Design review of a nanobody against dihydroneopterin aldolase

The target was 7,8-dihydroneopterin aldolase, an enzyme of folate biosynthesis, from a Chthoniobacterales bacterium.

Target sequence: MSHPAEIGDAIHIQDLELAGRVGVPDEERAKPQRLTLSITIWPSGGFRQLDDELGKTVNYAEVCREVKHFVSGRTDRLIETLAEEIAAELLRRFPIAQVRLELRKFVLPDAKHVAVRITRPPAKK

The site took in strand residues E17, L18, A19, Q33 and R34, loop residues R21, K31, P32 and F106, and helix residues R65, K68, H69 and S72. The binder was a nanobody of 115 residues.

Starting binder: QVQLQESGGGLVQAGGSLRLSCAVSGITFSDYFFYWYRQAPGKQRELVAIILTDGFTIYADSAKGRFTISRDNTKNTVYLQMDNLKPEDTAVYYCNAEDGPRDYWGQGTQVTVSS

The predicted pose of the binder on its target:
Amino acid sequence: MSHPAEIGDAIHIQDLELAGRVGVPDEERAKPQRLTLSITIWPSGGFRQLDDELGKTVNYAEVCREVKHFVSGRTDRLIETLAEEIAAELLRRFPIAQVRLELRKFVLPDAKHVAVRITRPPAKK
Amino acid sequence: QVQLQESGGGLVQAGGSLRLSCAVSGITFSDYFFYWYRQAPGKQRELVAIILTDGFTIYADSAKGRFTISRDNTKNTVYLQMDNLKPEDTAVYYCNAEDGPRDYWGQGTQVTVSS
């Protein structure tokens, strides 16, 4: 099922490179692997009335640092679980109304990647 | 052909320093993540440090504050500066590079820290 179009002011981070221990087999989790993550953030306050002040918006450099550190400390089996946990962490740490993630893993021999896409909180019915 | 060649290991007294180097050829160096791992006798290989393509670094708890990973894209070389060495740092140290579906390993360099 496609998501409704997200409307409003957003910050987009494209293909953030991560190192993470993720996978169902134990040997896959033994070594951090390269992942990529695209993040779209709808800040709680939007872009109007910022007065050119960093403290009034979501600091995307801090978002990137937090995600890199968060992922480096995890050993999830499923990239679905990792994506859920990243979204939850971002919503908890930053003034974000909604976040959309696309997390990519490059382990399949006959595909360029597998990806999971989530939006949190989900759109209302 | 991809080659990773570690150097700079050796015998050092506790409290001393060593700088490991990993010379890399056969890849587009600036596009790769680089890792240092170590393996002590009878133990599993463990992560020491990671450096991402943008220079962001991640350290194992055992290495924080004492070890520094760096990269020099003009020399295609990764470094591990190890300060305040302890006998428990004794291990074979391995350089590793990853490009998604493949990873490449060096042969390792021995570091021995005497008390």

All structures and binding effects described here were predicted by computation, and none was measured. Numbering is sequential along each chain. Every mutation was made in the binder, on the best design so far, called the reference. The first reference was the starting binder, which had no reliable modelled position on the target.

The first trial combined F33D+G100F+D103W, one mutation in CDR1 and two in CDR3, at positions with no established contacts. Compared with the reference, it produced looser predicted binding. The variant had no dependable pose either, and the loss could not be assigned to any one mutation.

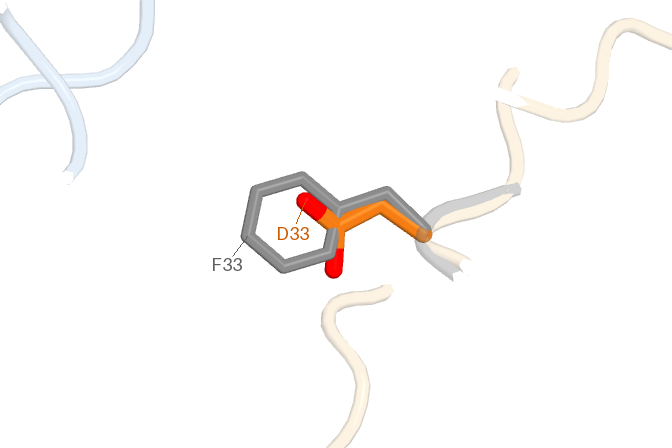
F33D, with the old binder laid onto the new pose and no target residue near enough to draw; close-ups show old side chains gray, new ones orange and target residues blue. In every panel, a dashed line is a polar contact in that particular model; a bond that most other predictions lack is treated as absent in the text.

D103G alone removed an acidic CDR3 side chain that had no known partner. It seemed to leave predicted affinity about where it was. The complex remained ill defined, so the result said little about the aspartate, and the mutation was not kept.

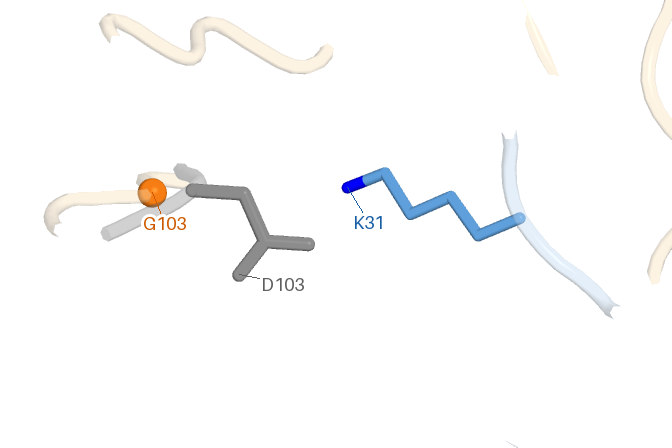
D103G, shown with target K31.

F33W enlarged the aromatic ring in CDR1, again with no trustworthy contacts to start from. The predicted consequence for complex formation was a loss. The binder still did not settle on the target, and extra bulk here apparently offered no help.

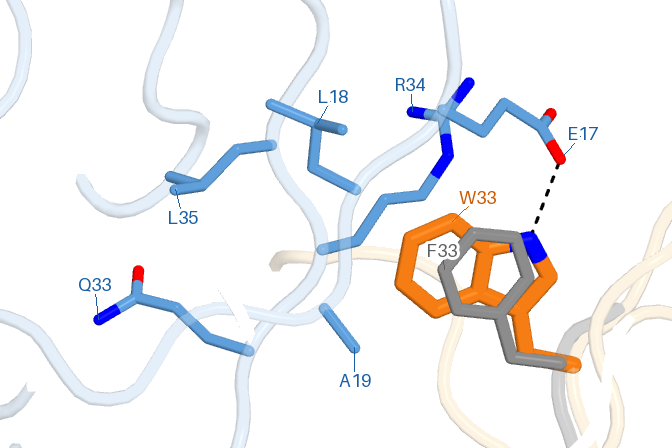
F33W among target E17, L18, A19, Q33, R34 and L35.

F56L exchanged a CDR2 ring, whose partners were also undetermined, for a smaller aliphatic group. With it installed, the nanobody was predicted to be an inferior binder. Neither structure was certain enough to show why.

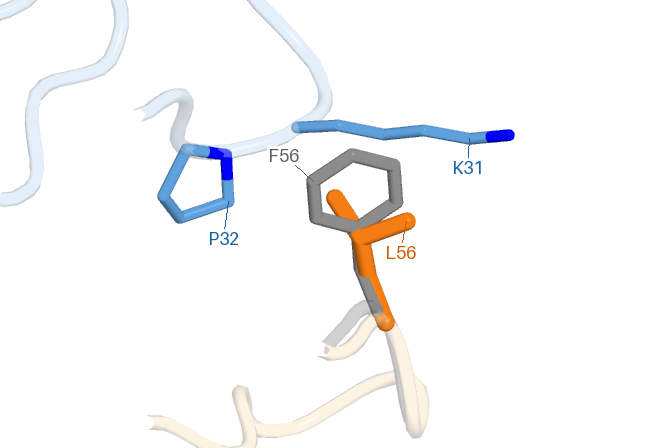
F56L near target K31 and P32, with the old binder laid onto the new pose.

F33I put a branched aliphatic side chain in place of the CDR1 phenylalanine, which had no defined contacts. Predicted affinity improved, and this variant became the reference. The binder now took up a credible pose, with I33 against target R34. Isoleucine probably fitted beside the aliphatic stretch of that arginine more easily than phenylalanine or tryptophan had.

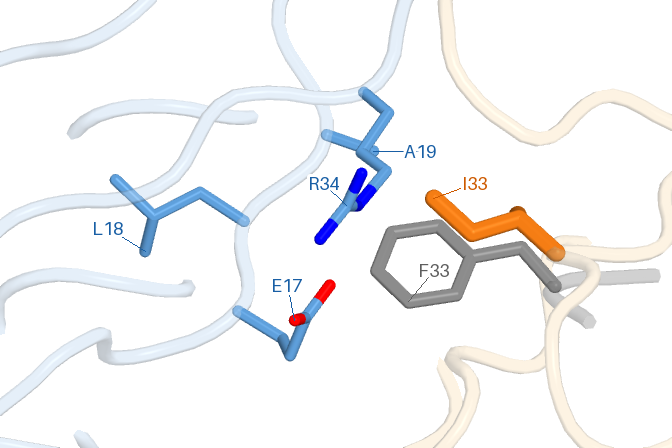
F33I beside target E17, L18, A19 and R34.

E98N altered a CDR3 glutamate that lay against target Q33 and R34 and hydrogen bonded to the R34 backbone. It produced looser predicted binding than the reference, and the pose became uncertain. Asparagine, being shorter and neutral, may have failed to reach the backbone, and it gave up a charge suited to this basic stretch of the target.

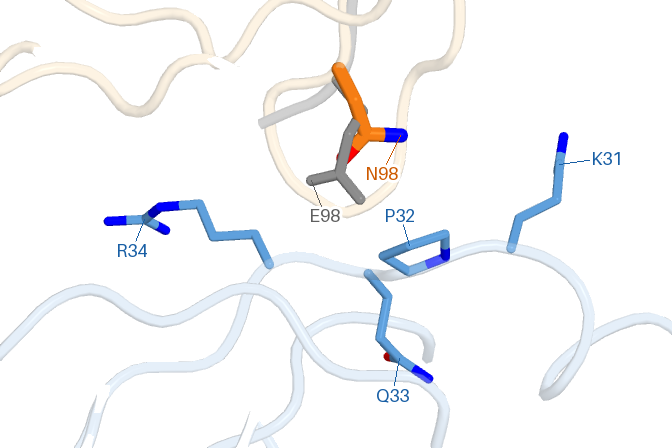
E98N beside target K31, P32, Q33 and R34.

Y35F removed the hydroxyl from a CDR1 tyrosine that rested on target P32 and hydrogen bonded to its backbone. This appeared to leave computed affinity lower. The ring still met P32, but the hydrogen bond was gone, which was the likeliest source of the loss.

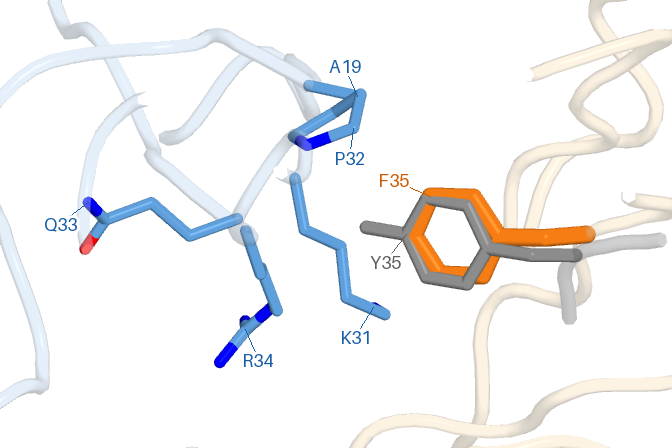
Y35F with target P32 and nearby A19, K31, Q33 and R34.

D99N neutralized a CDR3 aspartate whose backbone hydrogen bonded to target R34. The model found little difference in complex formation, and the reference stayed. N99 only grazed R34, and binder I50 lost its contact with target P32. Neither those contacts nor the charge at 99 seemed to count for much.

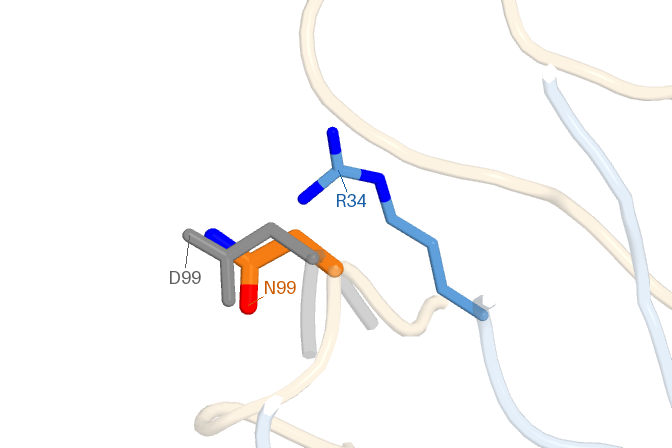
D99N next to target R34.

L52H+F56G+D99A changed CDR2 and CDR3 together. Binder L52 had touched target L18 and K68, F56 had lain against K68 and H69, and D99 had made its backbone bond to R34. With these installed, the nanobody was predicted to be a greatly inferior binder, and it had no reliable pose. Stripping hydrophobic surface from the side facing the helix was a plausible cause, though the mutations could not be separated.

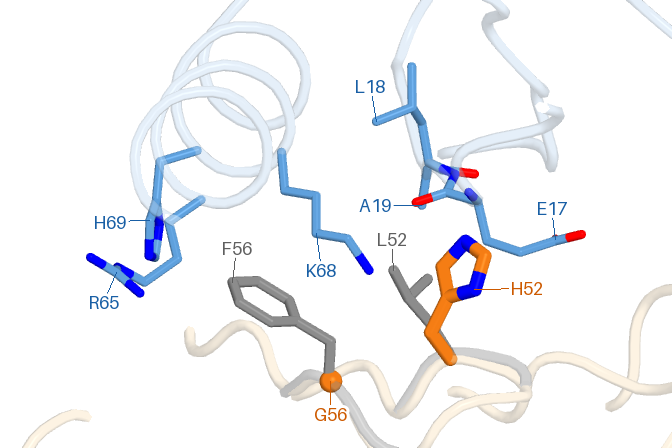
L52H and F56G near target E17, L18, A19, R65, K68 and H69, with the variant laid onto the earlier design's pose.

L52V shortened the CDR2 leucine that sat between target L18 and K68. Predicted affinity was sharply reduced, and the binder could no longer be placed with confidence. Valine is just as nonpolar in character but branches closer to the backbone, so the position probably needed the reach and shape of leucine to span strand and helix.

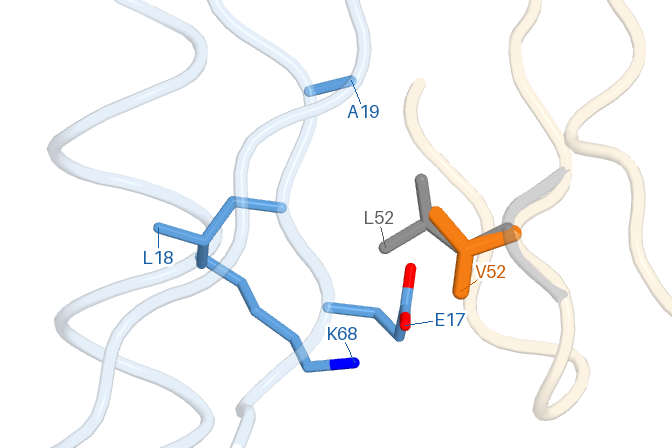
L52V near target E17, L18, A19 and K68, with the variant laid onto the earlier design's pose.

E98M put a long, nonpolar side chain in place of the glutamate that contacted target Q33 and R34. The result was looser predicted binding. M98 lay against K31 and Q33 and made no bond to the R34 backbone. Binder D99 also lost its bond to R34, and W105 left K31. Binder I33 and T53 gained contacts with target E17, hydrogen bonds in the case of T53, but these did not compensate. Together with E98N, this suggested that the position needed both length and a carboxylate.

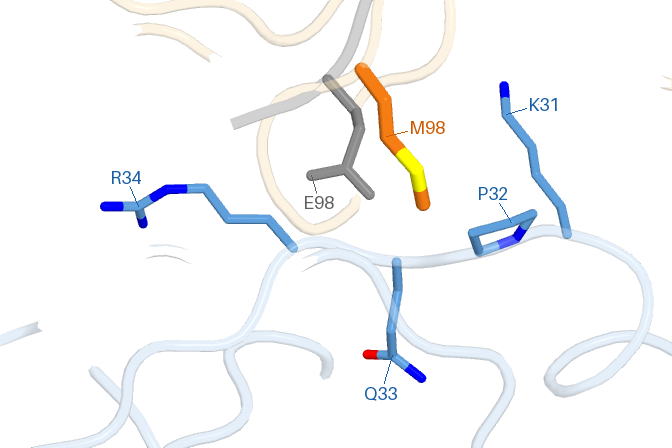
E98M beside target K31, P32, Q33 and R34.

Y35R replaced the tyrosine that covered target P32 and bonded to its backbone with a flexible, positive side chain. It seemed to leave predicted affinity far lower, and no dependable pose remained. Phenylalanine had at least kept a ring on the proline, whereas arginine removed the ring and probably brought an unwelcome charge near target K31 and R34.

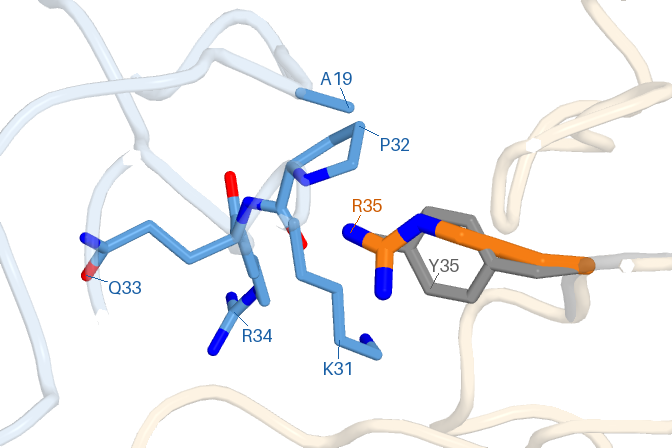
Y35R near target A19, K31, P32, Q33 and R34, with the variant laid onto the earlier design's pose.

I50Y introduced an aromatic ring at a CDR2 position that touched target A19 and P32. The predicted effect on complex formation was a gain, and the variant, carrying F33I+I50Y, became the reference. Y50 met the same residues, while binder D103 lost a salt bridge to target K31. The contacts alone did not explain the gain, but a broad ring may have covered the small alanine and the proline more fully.

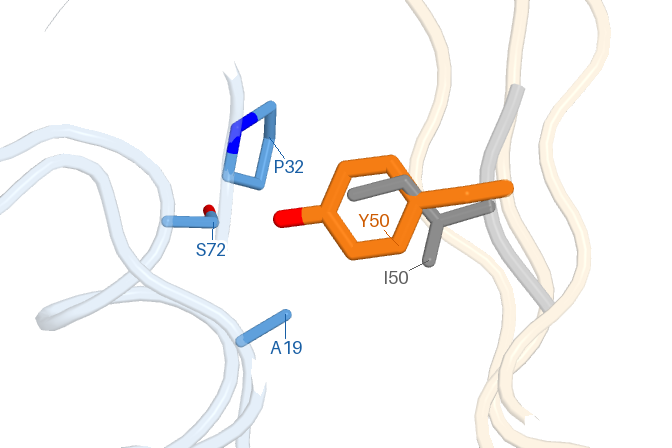
I50Y with target A19, P32 and S72.

I33P substituted proline for the CDR1 isoleucine that leaned on target R34. The nanobody was predicted to be a much poorer binder. P33 held no persistent contact, binder Y35 lost its hydrogen bond to P32, E98 lost its packing against R34, and D99 lost its bond to R34. The salt bridge from D103 to K31 returned. Proline restricts the backbone and lacks an amide hydrogen, so it probably disturbed its neighbors as well as removing the isoleucine contact.

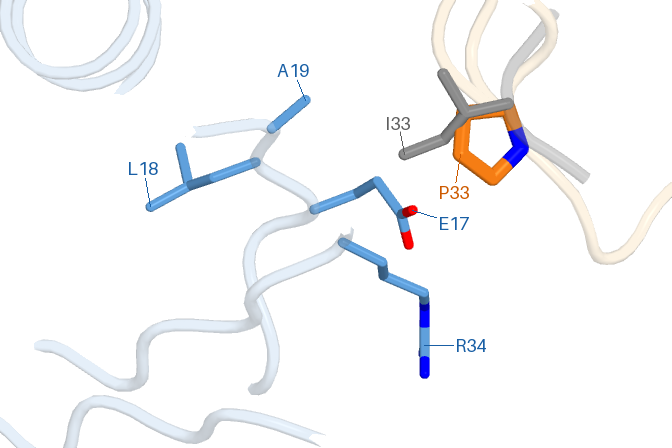
I33P beside target E17, L18, A19 and R34.

Y50V+D54S+P101G made smaller residues of two in CDR2 and one in CDR3. Binder Y50 had covered target A19 and P32, D54 had formed a salt bridge with K68, and P101 had just brushed F106. Predicted affinity fell steeply, and the pose became unreliable. Lost packing, a lost charge pair and a more flexible loop could each have contributed.

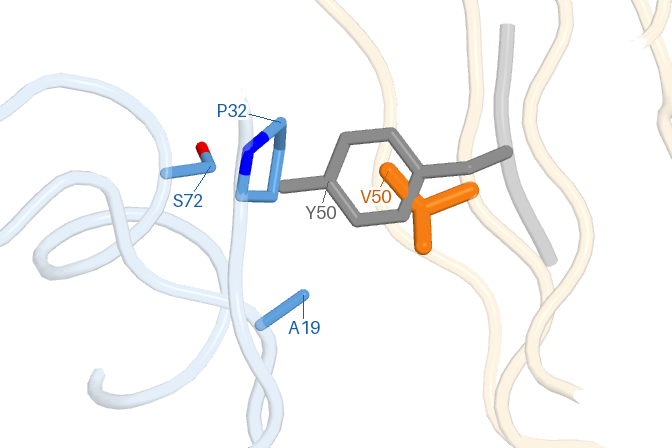
Y50V with target A19, P32 and S72.

D103Y placed a large ring at the CDR3 aspartate, which made only marginal contact with target K31 in this reference. It produced much looser predicted binding and no convincing pose. So faint a contact did not account for so large a loss. Since glycine had been tolerated, albeit in the poorly placed starting binder, bulk may have mattered more than the missing charge.

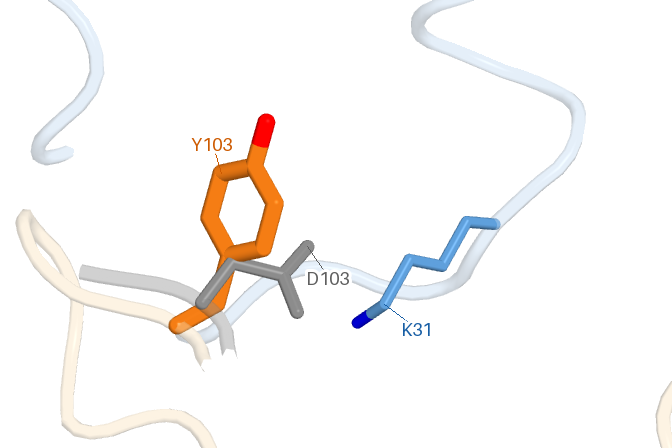
D103Y next to target K31.

F34M+D54E+D99N touched each CDR. Binder F34 had no lasting target contact, D54 paired with target K68, and D99 bonded to R34 through its backbone. The combination appeared to leave predicted affinity higher, and it became the reference. M34 also stayed clear of the target, E54 kept the K68 salt bridge despite approaching the like charge of E17, and N99 only skimmed R34. Binder I33 and L52 gained contact with E17, and T53 gained a backbone hydrogen bond to it, while Y35 lost its bond to P32 and L52 left L18. A small shift toward E17 may have helped, although similar contacts had not rescued E98M. D99N had been neutral on an earlier reference, but no single mutation could be credited here.

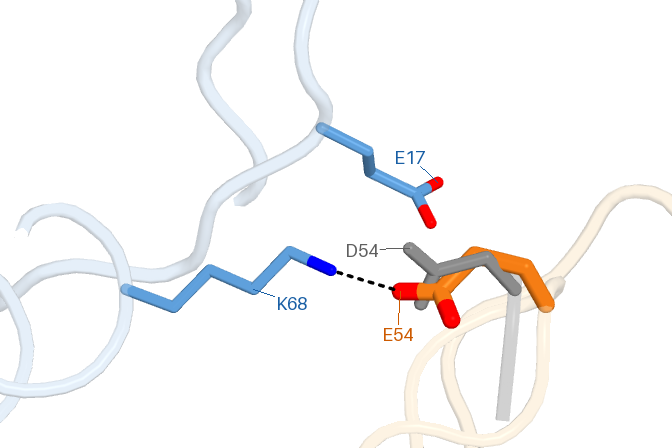
D54E with target E17 and K68.

The best design overall was this one, F33I+F34M+I50Y+D54E+D99N. It was predicted to bind far better than the starting binder, and its interface was modelled with confidence.

Final binder: QVQLQESGGGLVQAGGSLRLSCAVSGITFSDYIMYWYRQAPGKQRELVAYILTEGFTIYADSAKGRFTISRDNTKNTVYLQMDNLKPEDTAVYYCNAENGPRDYWGQGTQVTVSS

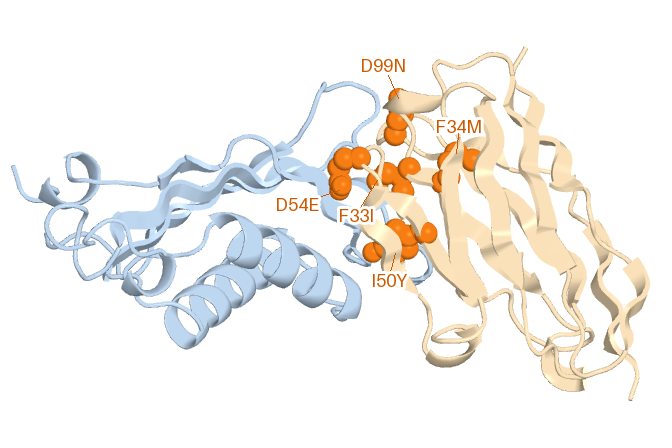
The final complex, with the target pale blue, the binder pale orange and side chains that differ from the start as orange spheres.

The predictions favored nonpolar cover for target A19 and P32. Tyrosine was preferred to isoleucine at binder position 50, and in the final model it also hydrogen bonded to the A19 backbone. Tyrosine was the best choice tried at 35, and framework L47 added to the packing on P32. Position 33 favored isoleucine, lying against target E17 and R34, and 52 favored leucine, against E17 and K68. Binder T53 hydrogen bonded to E17, F56 lay along helix residues R65, K68 and H69, and I58 met S72.

Around that packing, the predictions favored acidic side chains near the target's basic ones. Glutamate at 98 reached the R34 backbone, an acid at 54 paired with K68, and D103 paired with K31, which binder Y37, N96 and W105 also contacted. The evidence was strongest for 98, since 54 was never changed alone and the salt bridge from 103 came and went. Position 99 accepted aspartate or asparagine. The changes to avoid, on these predictions, were aromatics or proline at 33, arginine or loss of the hydroxyl at 35, a shorter side chain at 52, smaller residues at 56, neutral replacements at 98 and a bulky ring at 103.